Client: The target is a Rieske domain-containing protein from Corynebacterium, possibly just one domain of it: MTHLVLIAAVDELSPGTIRVFPREDTGLGAPLALVRDLNGEFHAVEDSCPHVGASFGRGVVHPDAVIECPLHHGLWCLRSGDAVRYPARTPAKIRRVEVREGGVWVSAGG

The starting binder is a nanobody, numbered sequentially along its chain: EVQLVESGGGLVQAGGFLRLSCELRGSTFDLRNVAWFRQAPGKEREFVAGMSVIPAYNEFVKGRFTISRDNAKSTVYLQMSSLKPEDTAIYFCARGKYKGLSPDPDEYAYWGRGTQVTVSS

Backbone model:
């Protein structure tokens, strides 16, 4: 069963920024990177780069909802999780995000 | 040990208002994962409103109920206005297992004993 958890306010993140939430803060099974893309849309990805497990927290947000891991610079699509650029090969784990009345809600299930 | 103490319930006529209080006693003072639930006879507990980084409300109370907090008193308030007979229930405050706010009662570890709100027509 999947439910949504309110983890942030919209105005806490500027476009192009990343906020990391440890699993103890949200009750999710893994740490979470909440990303606001360059168009202002929110995305959530498990905060472990699929290449070698680095956090996305110091990564770079690119156009078209793409995130760059800061360690070896792989690129992943934040909408689908698909790897975009080597060394990214394994998809990132994406979680559903909804914006409701100034709040950012993320799915707790998979 | 965390203890939640509700107060402020009572009998009120439709269209009236009440203010519920939930005082958190014990060791923790993070009010961002505190929520109000209600339970009418024969029904499951349902989420009413919660404190997070911002307030969140169930649709059936939006515009009528306001949640607020006083960190100095370790207290969360539920201001209820335009009360209807269908708001009649035992109101519980609860503290979540995690800092994120959830409408699912299974995500809450600590519960108060509840305070009765009765709205007469």

What is the site like?

Consultant: It combines hydrophobic strand residues, including the target's V5, L6, I7, F21 and W105, with acidic ones such as E24, D25 and E101. All structures and binding outcomes here come from computation, not measurement.

Client: What happens with the binder changes I54E in CDR2 and S102R in CDR3?

Consultant: Predicted affinity is lower. Originally I54 brushes the target's L6, A9 and E101 to G103, while S102 grazes H3 and L4. The variant has no reliable pose. Glutamate may suit that partly greasy, partly acidic patch poorly, but either change could be responsible.

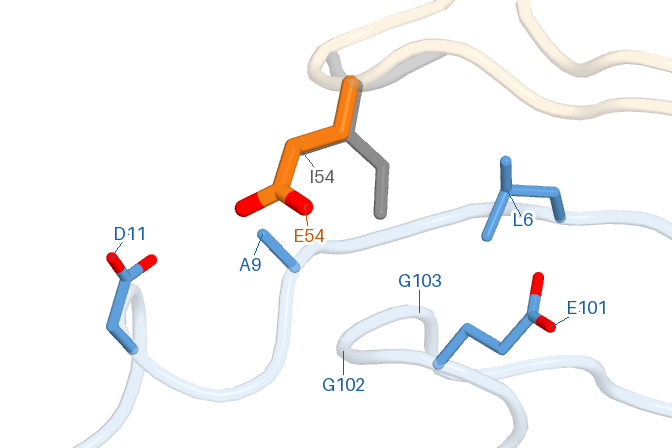
I54E, with the variant laid onto the earlier pose, near target L6, A9 and E101; old side chain gray, new orange, target residues blue. Here and below, any dashes link polar atoms that lie close in one sampled model; the text follows the consensus of the predictions, so the two can differ.

Client: And I54L with Y98G in CDR3?

Consultant: The pair is computed to be unfavorable, and the pose is again uncertain. Leucine keeps position 54 hydrophobic, whereas glycine removes the ring lying against the target's E24, T26 and G27. That loss is the likelier cause, though it isn't isolated.

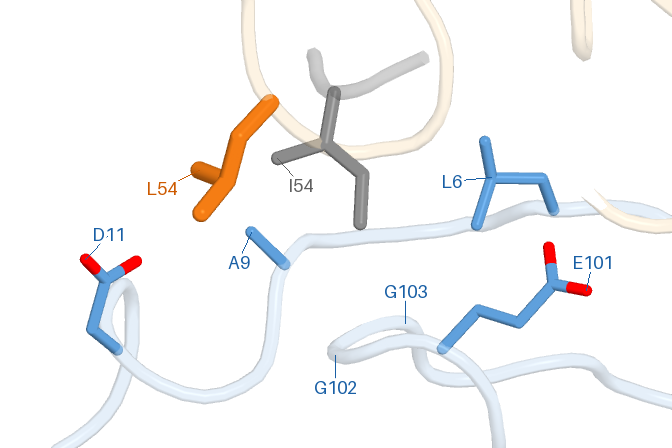
I54L near target L6, A9 and E101.

Client: What about K99R alone, in CDR3?

Consultant: Predicted affinity is higher, so it becomes the baseline. Lysine rests against the target's D25, with a hydrogen bond between their backbones. Arginine keeps that bond and adds one to the backbone of I7, which plausibly outweighs sitting near the target's positive R19.

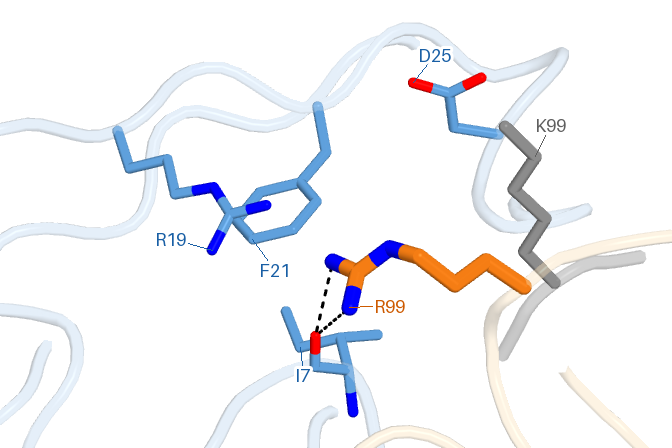
K99R among target I7, R19, F21 and D25.

Client: Next, G100A and D104E, both in CDR3?

Consultant: These are computed to be favorable and carry forward. Glycine has no side chain to offer, but alanine's methyl nestles against the target's V5 and T26, and its backbone bonds to D25. The longer glutamate settles against H3, which aspartate only grazes. Binder R99 also loses its close approach to R19. Either change may supply the gain.

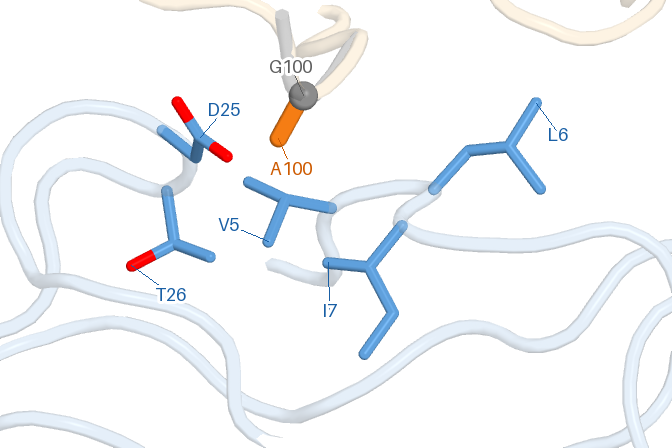
G100A beside target V5, D25 and T26.

Client: How does L31K in CDR1 fare with E107A in CDR3?

Consultant: Predicted affinity rises, and both join the baseline. L31 has no persistent contact, whereas lysine forms a salt bridge with the target's D25. Alanine gives up E107's faint touch on H3, and binder A100 now meets I7. The charge pairing is an appealing explanation, although the changes arrive together.

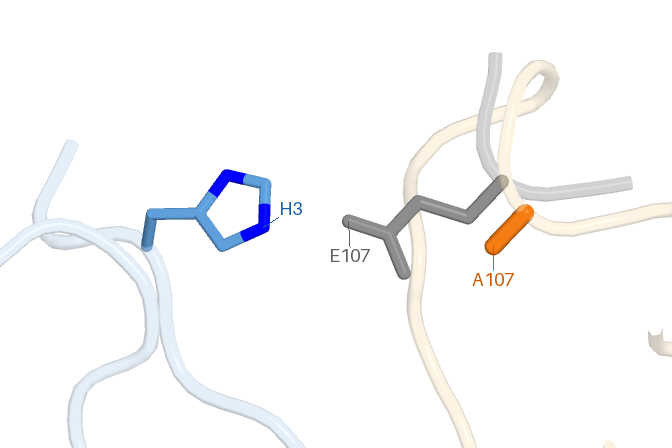
E107A near target H3.

Client: And R99M with P103E, also in CDR3?

Consultant: This variant is computed to be favorable and becomes the baseline. Arginine here bonds to the target's I7 backbone and pairs with E12, but is again near R19. Methionine trades those interactions for hydrophobic contact with I7 and F21, while still resting on D25 and bonding to its backbone. Position 103 swaps a light touch on L4 for one on W105. Elsewhere, binder K31 tucks against D25 and L101 against W105, while A100 leaves I7. Neither change can take sole credit.

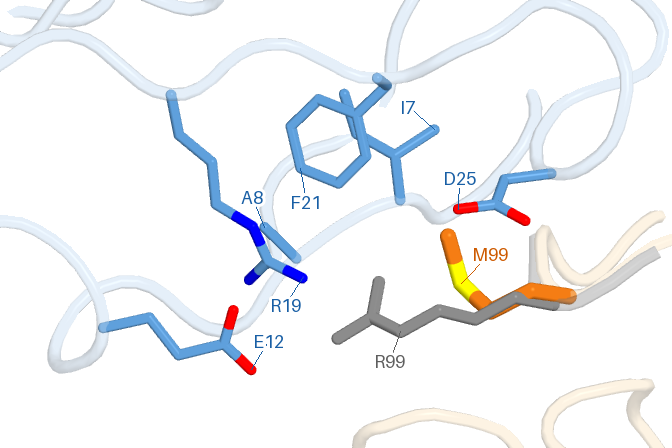
R99M among target I7, E12, R19, F21 and D25.

Client: What if M99R restores the arginine, alongside S52A in CDR2?

Consultant: Predicted affinity is about the same, so the baseline stays. Serine and alanine both skim the target's L6. Arginine keeps the D25 contacts but loses those with I7 and F21, and approaches R19. Binder A100 regains I7, perhaps compensating, while K31 fits less closely against D25.

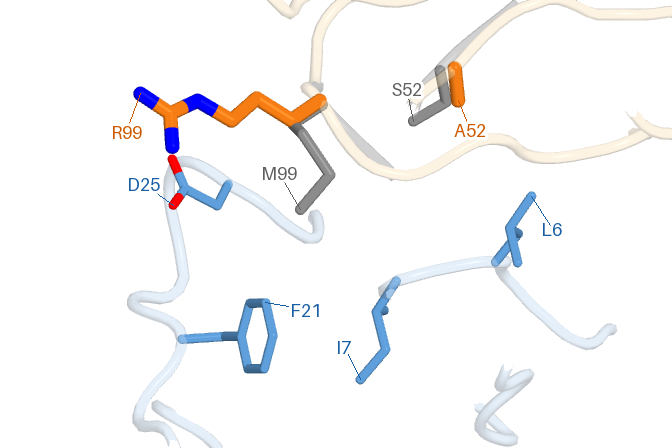
M99R and S52A with target L6, I7, F21 and D25.

Client: What about S52I with Y98F?

Consultant: That combination is computed to be unfavorable. Isoleucine presses against the target's L6 and I7, and the ring at 98, without its hydroxyl, shifts from D25 to E24 while keeping T26 and G27. Binder I54 gains A9, but V53 loses A8. Extra bulk may displace CDR2, or the hydroxyl may matter.

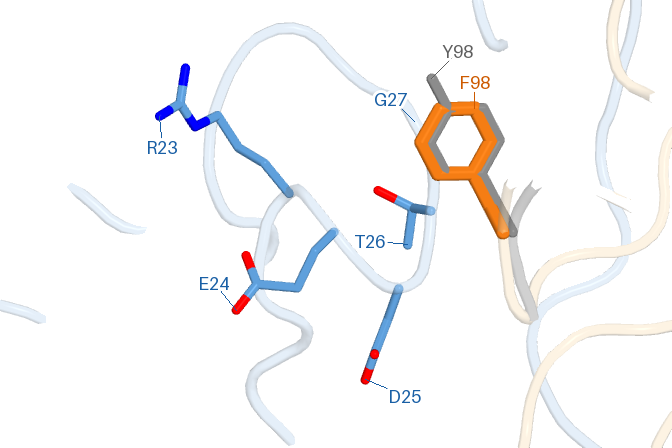
Y98F beside target E24, D25, T26 and G27.

Client: And S52A with I54V?

Consultant: Predicted affinity is essentially unchanged, and neither is kept. Position 52 still grazes the target's L6. Valine retains isoleucine's contact with L6 and adds A9, while binder A100 picks up I7. A smaller branched hydrophobe seems tolerated at 54.

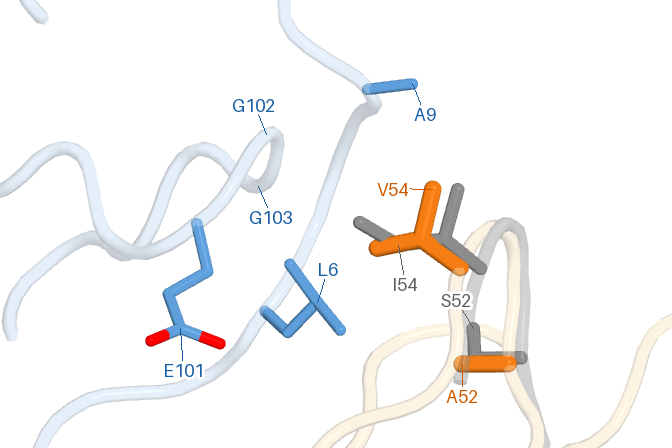
I54V and S52A near target L6 and A9.

Client: How about A100L with its neighbor L101V?

Consultant: Predicted affinity is much lower, with no dependable pose. In the baseline, A100 fits against the target's V5 and T26, L101 lies on L6 and W105, and their backbones bond to D25 and L6 respectively. Leucine may overcrowd position 100, or valine may fall short at 101.

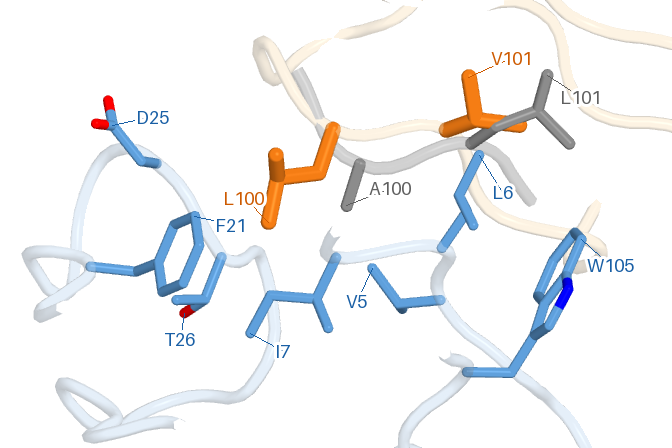
A100L and L101V amid target V5, L6, T26 and W105.

Client: What does M99R do when paired with A109D in CDR3?

Consultant: The pair is computed to be neutral and isn't adopted. Position 109 makes no lasting contact either way. Arginine, again near the target's R19, replaces methionine's hydrophobic contacts with a bond to the I7 backbone and keeps the D25 backbone bond. Binder A100 gains I7 as K31 loosens against D25. Position 99 appears to accept either chemistry, so methionine alone may not explain the earlier gain.

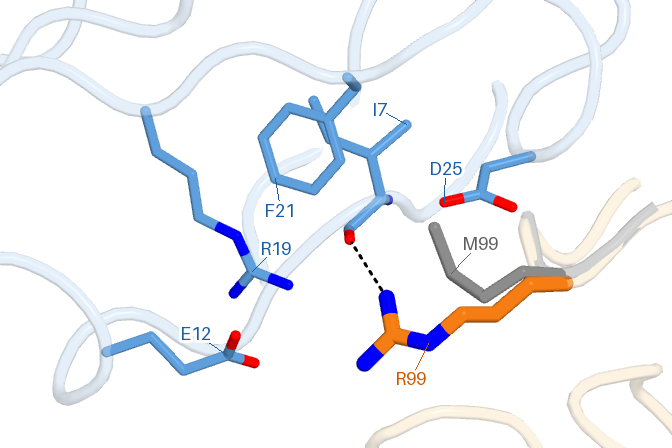
M99R among target I7, E12, R19, F21 and D25.

Client: And A109D by itself?

Consultant: Predicted affinity holds level, leaving the baseline as it is. Neither side chain steadily touches the target, so the added charge probably has little to act on.

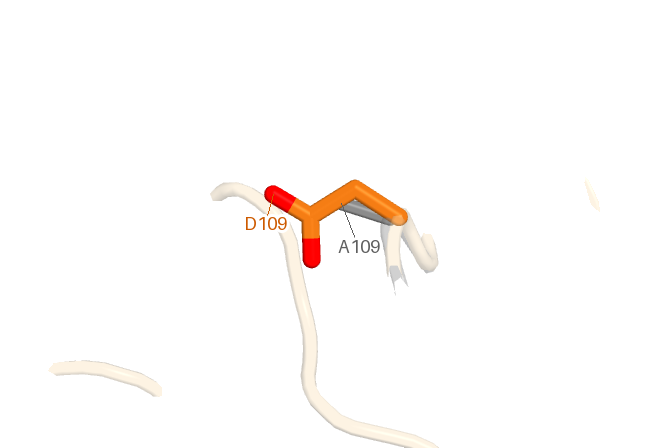
A109D, with no target residue close enough to draw.

Client: What about V53M in CDR2 with L101F?

Consultant: Together they are computed to be strongly unfavorable. Methionine extends from valine's contact with the target's A8 onto L6 and I7. Phenylalanine keeps leucine's contacts with L6 and W105, backbone bond included. However, binder K31 loses D25, salt bridge and all, and M99 loses I7. The larger side chains may push neighboring loops out of place.

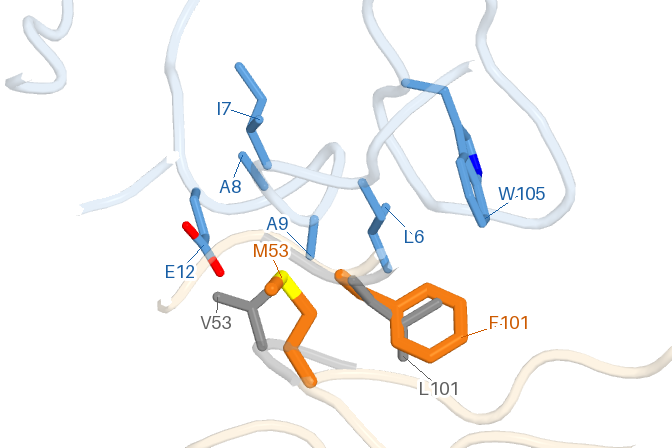
V53M and L101F near target L6, I7, A8 and W105.

Client: And Y98L with L101D?

Consultant: Predicted affinity is far lower, and no trustworthy pose emerges. The baseline's tyrosine ring covers the target's D25 to G27, and its L101 lies on L6 and W105. This variant removes the ring and offers a charge to that hydrophobic surface, and either could be costly.

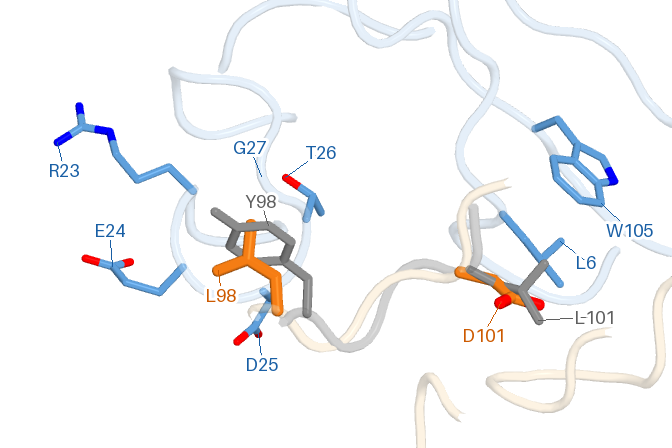
Y98L and L101D with target L6, D25, T26, G27 and W105.

Client: How does Y98R do with L101D?

Consultant: This is also computed to be strongly unfavorable, with an unresolved pose. Arginine might in principle complement the target's E24 and D25, but it brings no rescue. The shared aspartate is a natural suspect, although both variants also lose the tyrosine.

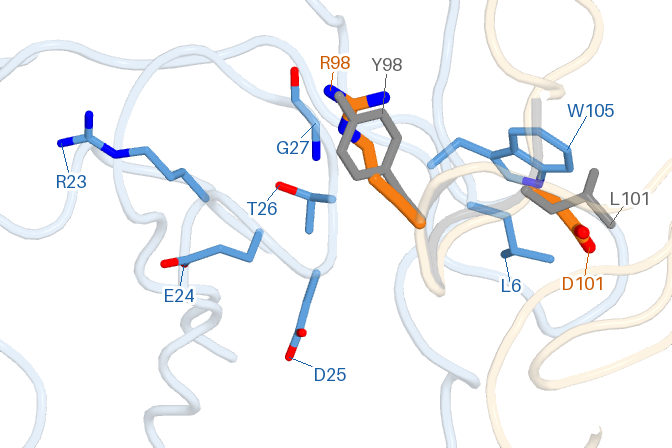
Y98R and L101D with target L6, E24, D25 and W105.

Client: What about S52A alone?

Consultant: There is no clear change in predicted affinity, so serine stays. Both residues only skim the target's L6, and binder A100's added contact with I7 brings no evident benefit. The serine hydroxyl looks dispensable.

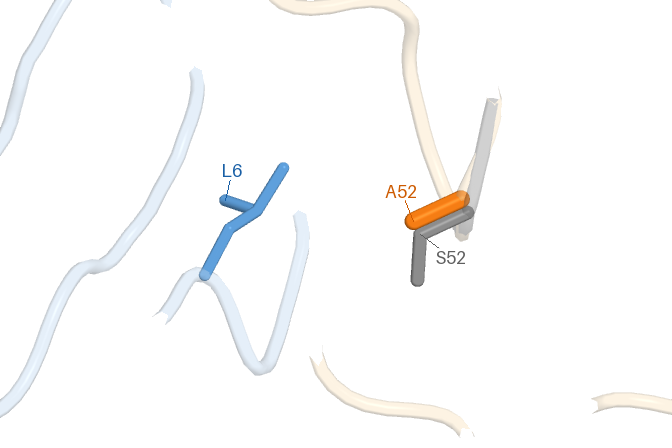
S52A beside target L6.

Client: And L101M alone?

Consultant: Predicted affinity is lower. Methionine keeps the backbone bond and side-chain contact with the target's L6 but loses W105. Leucine's branched shape seems to fit between them better than a flexible, unbranched chain.

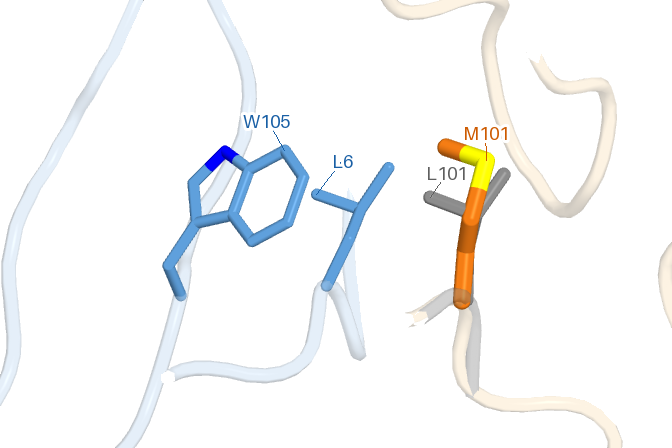
L101M beside target L6 and W105.

Client: Which design is best overall?

Consultant: The baseline carrying L31K, K99M, G100A, P103E, D104E and E107A. Its predicted affinity is much higher than the start's, and its interface is modelled with confidence: EVQLVESGGGLVQAGGFLRLSCELRGSTFDKRNVAWFRQAPGKEREFVAGMSVIPAYNEFVKGRFTISRDNAKSTVYLQMSSLKPEDTAIYFCARGKYMALSEEPDAYAYWGRGTQVTVSS

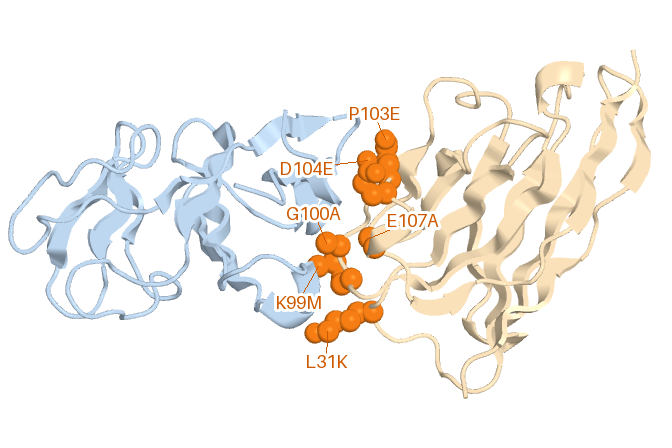
The final complex, target pale blue and binder pale orange, with side chains that differ from the start as orange spheres.

Client: So what does this target want from a binder?

Consultant: The predictions favor a CDR3 whose backbone bonds to the target's D25 and L6. Along it, they favor tyrosine at 98 over D25 to G27, methionine or arginine at 99, a small alanine at 100 against V5 and T26, leucine at 101 on L6 and W105, and glutamate at 104 against H3.

Around that core, binder lysines 31 and 62 pair with the target's D25 and E101. In CDR2, modest hydrophobes V53, I54 and A56 cover A8, L6 and W105, with valine also tolerated at 54 and serine or alanine at 52.

The clearest thing to avoid is replacing L101. The predictions also argue against replacing Y98, enlarging 52, 53 or 100, and putting an acid at 54, though those warnings rest on paired changes.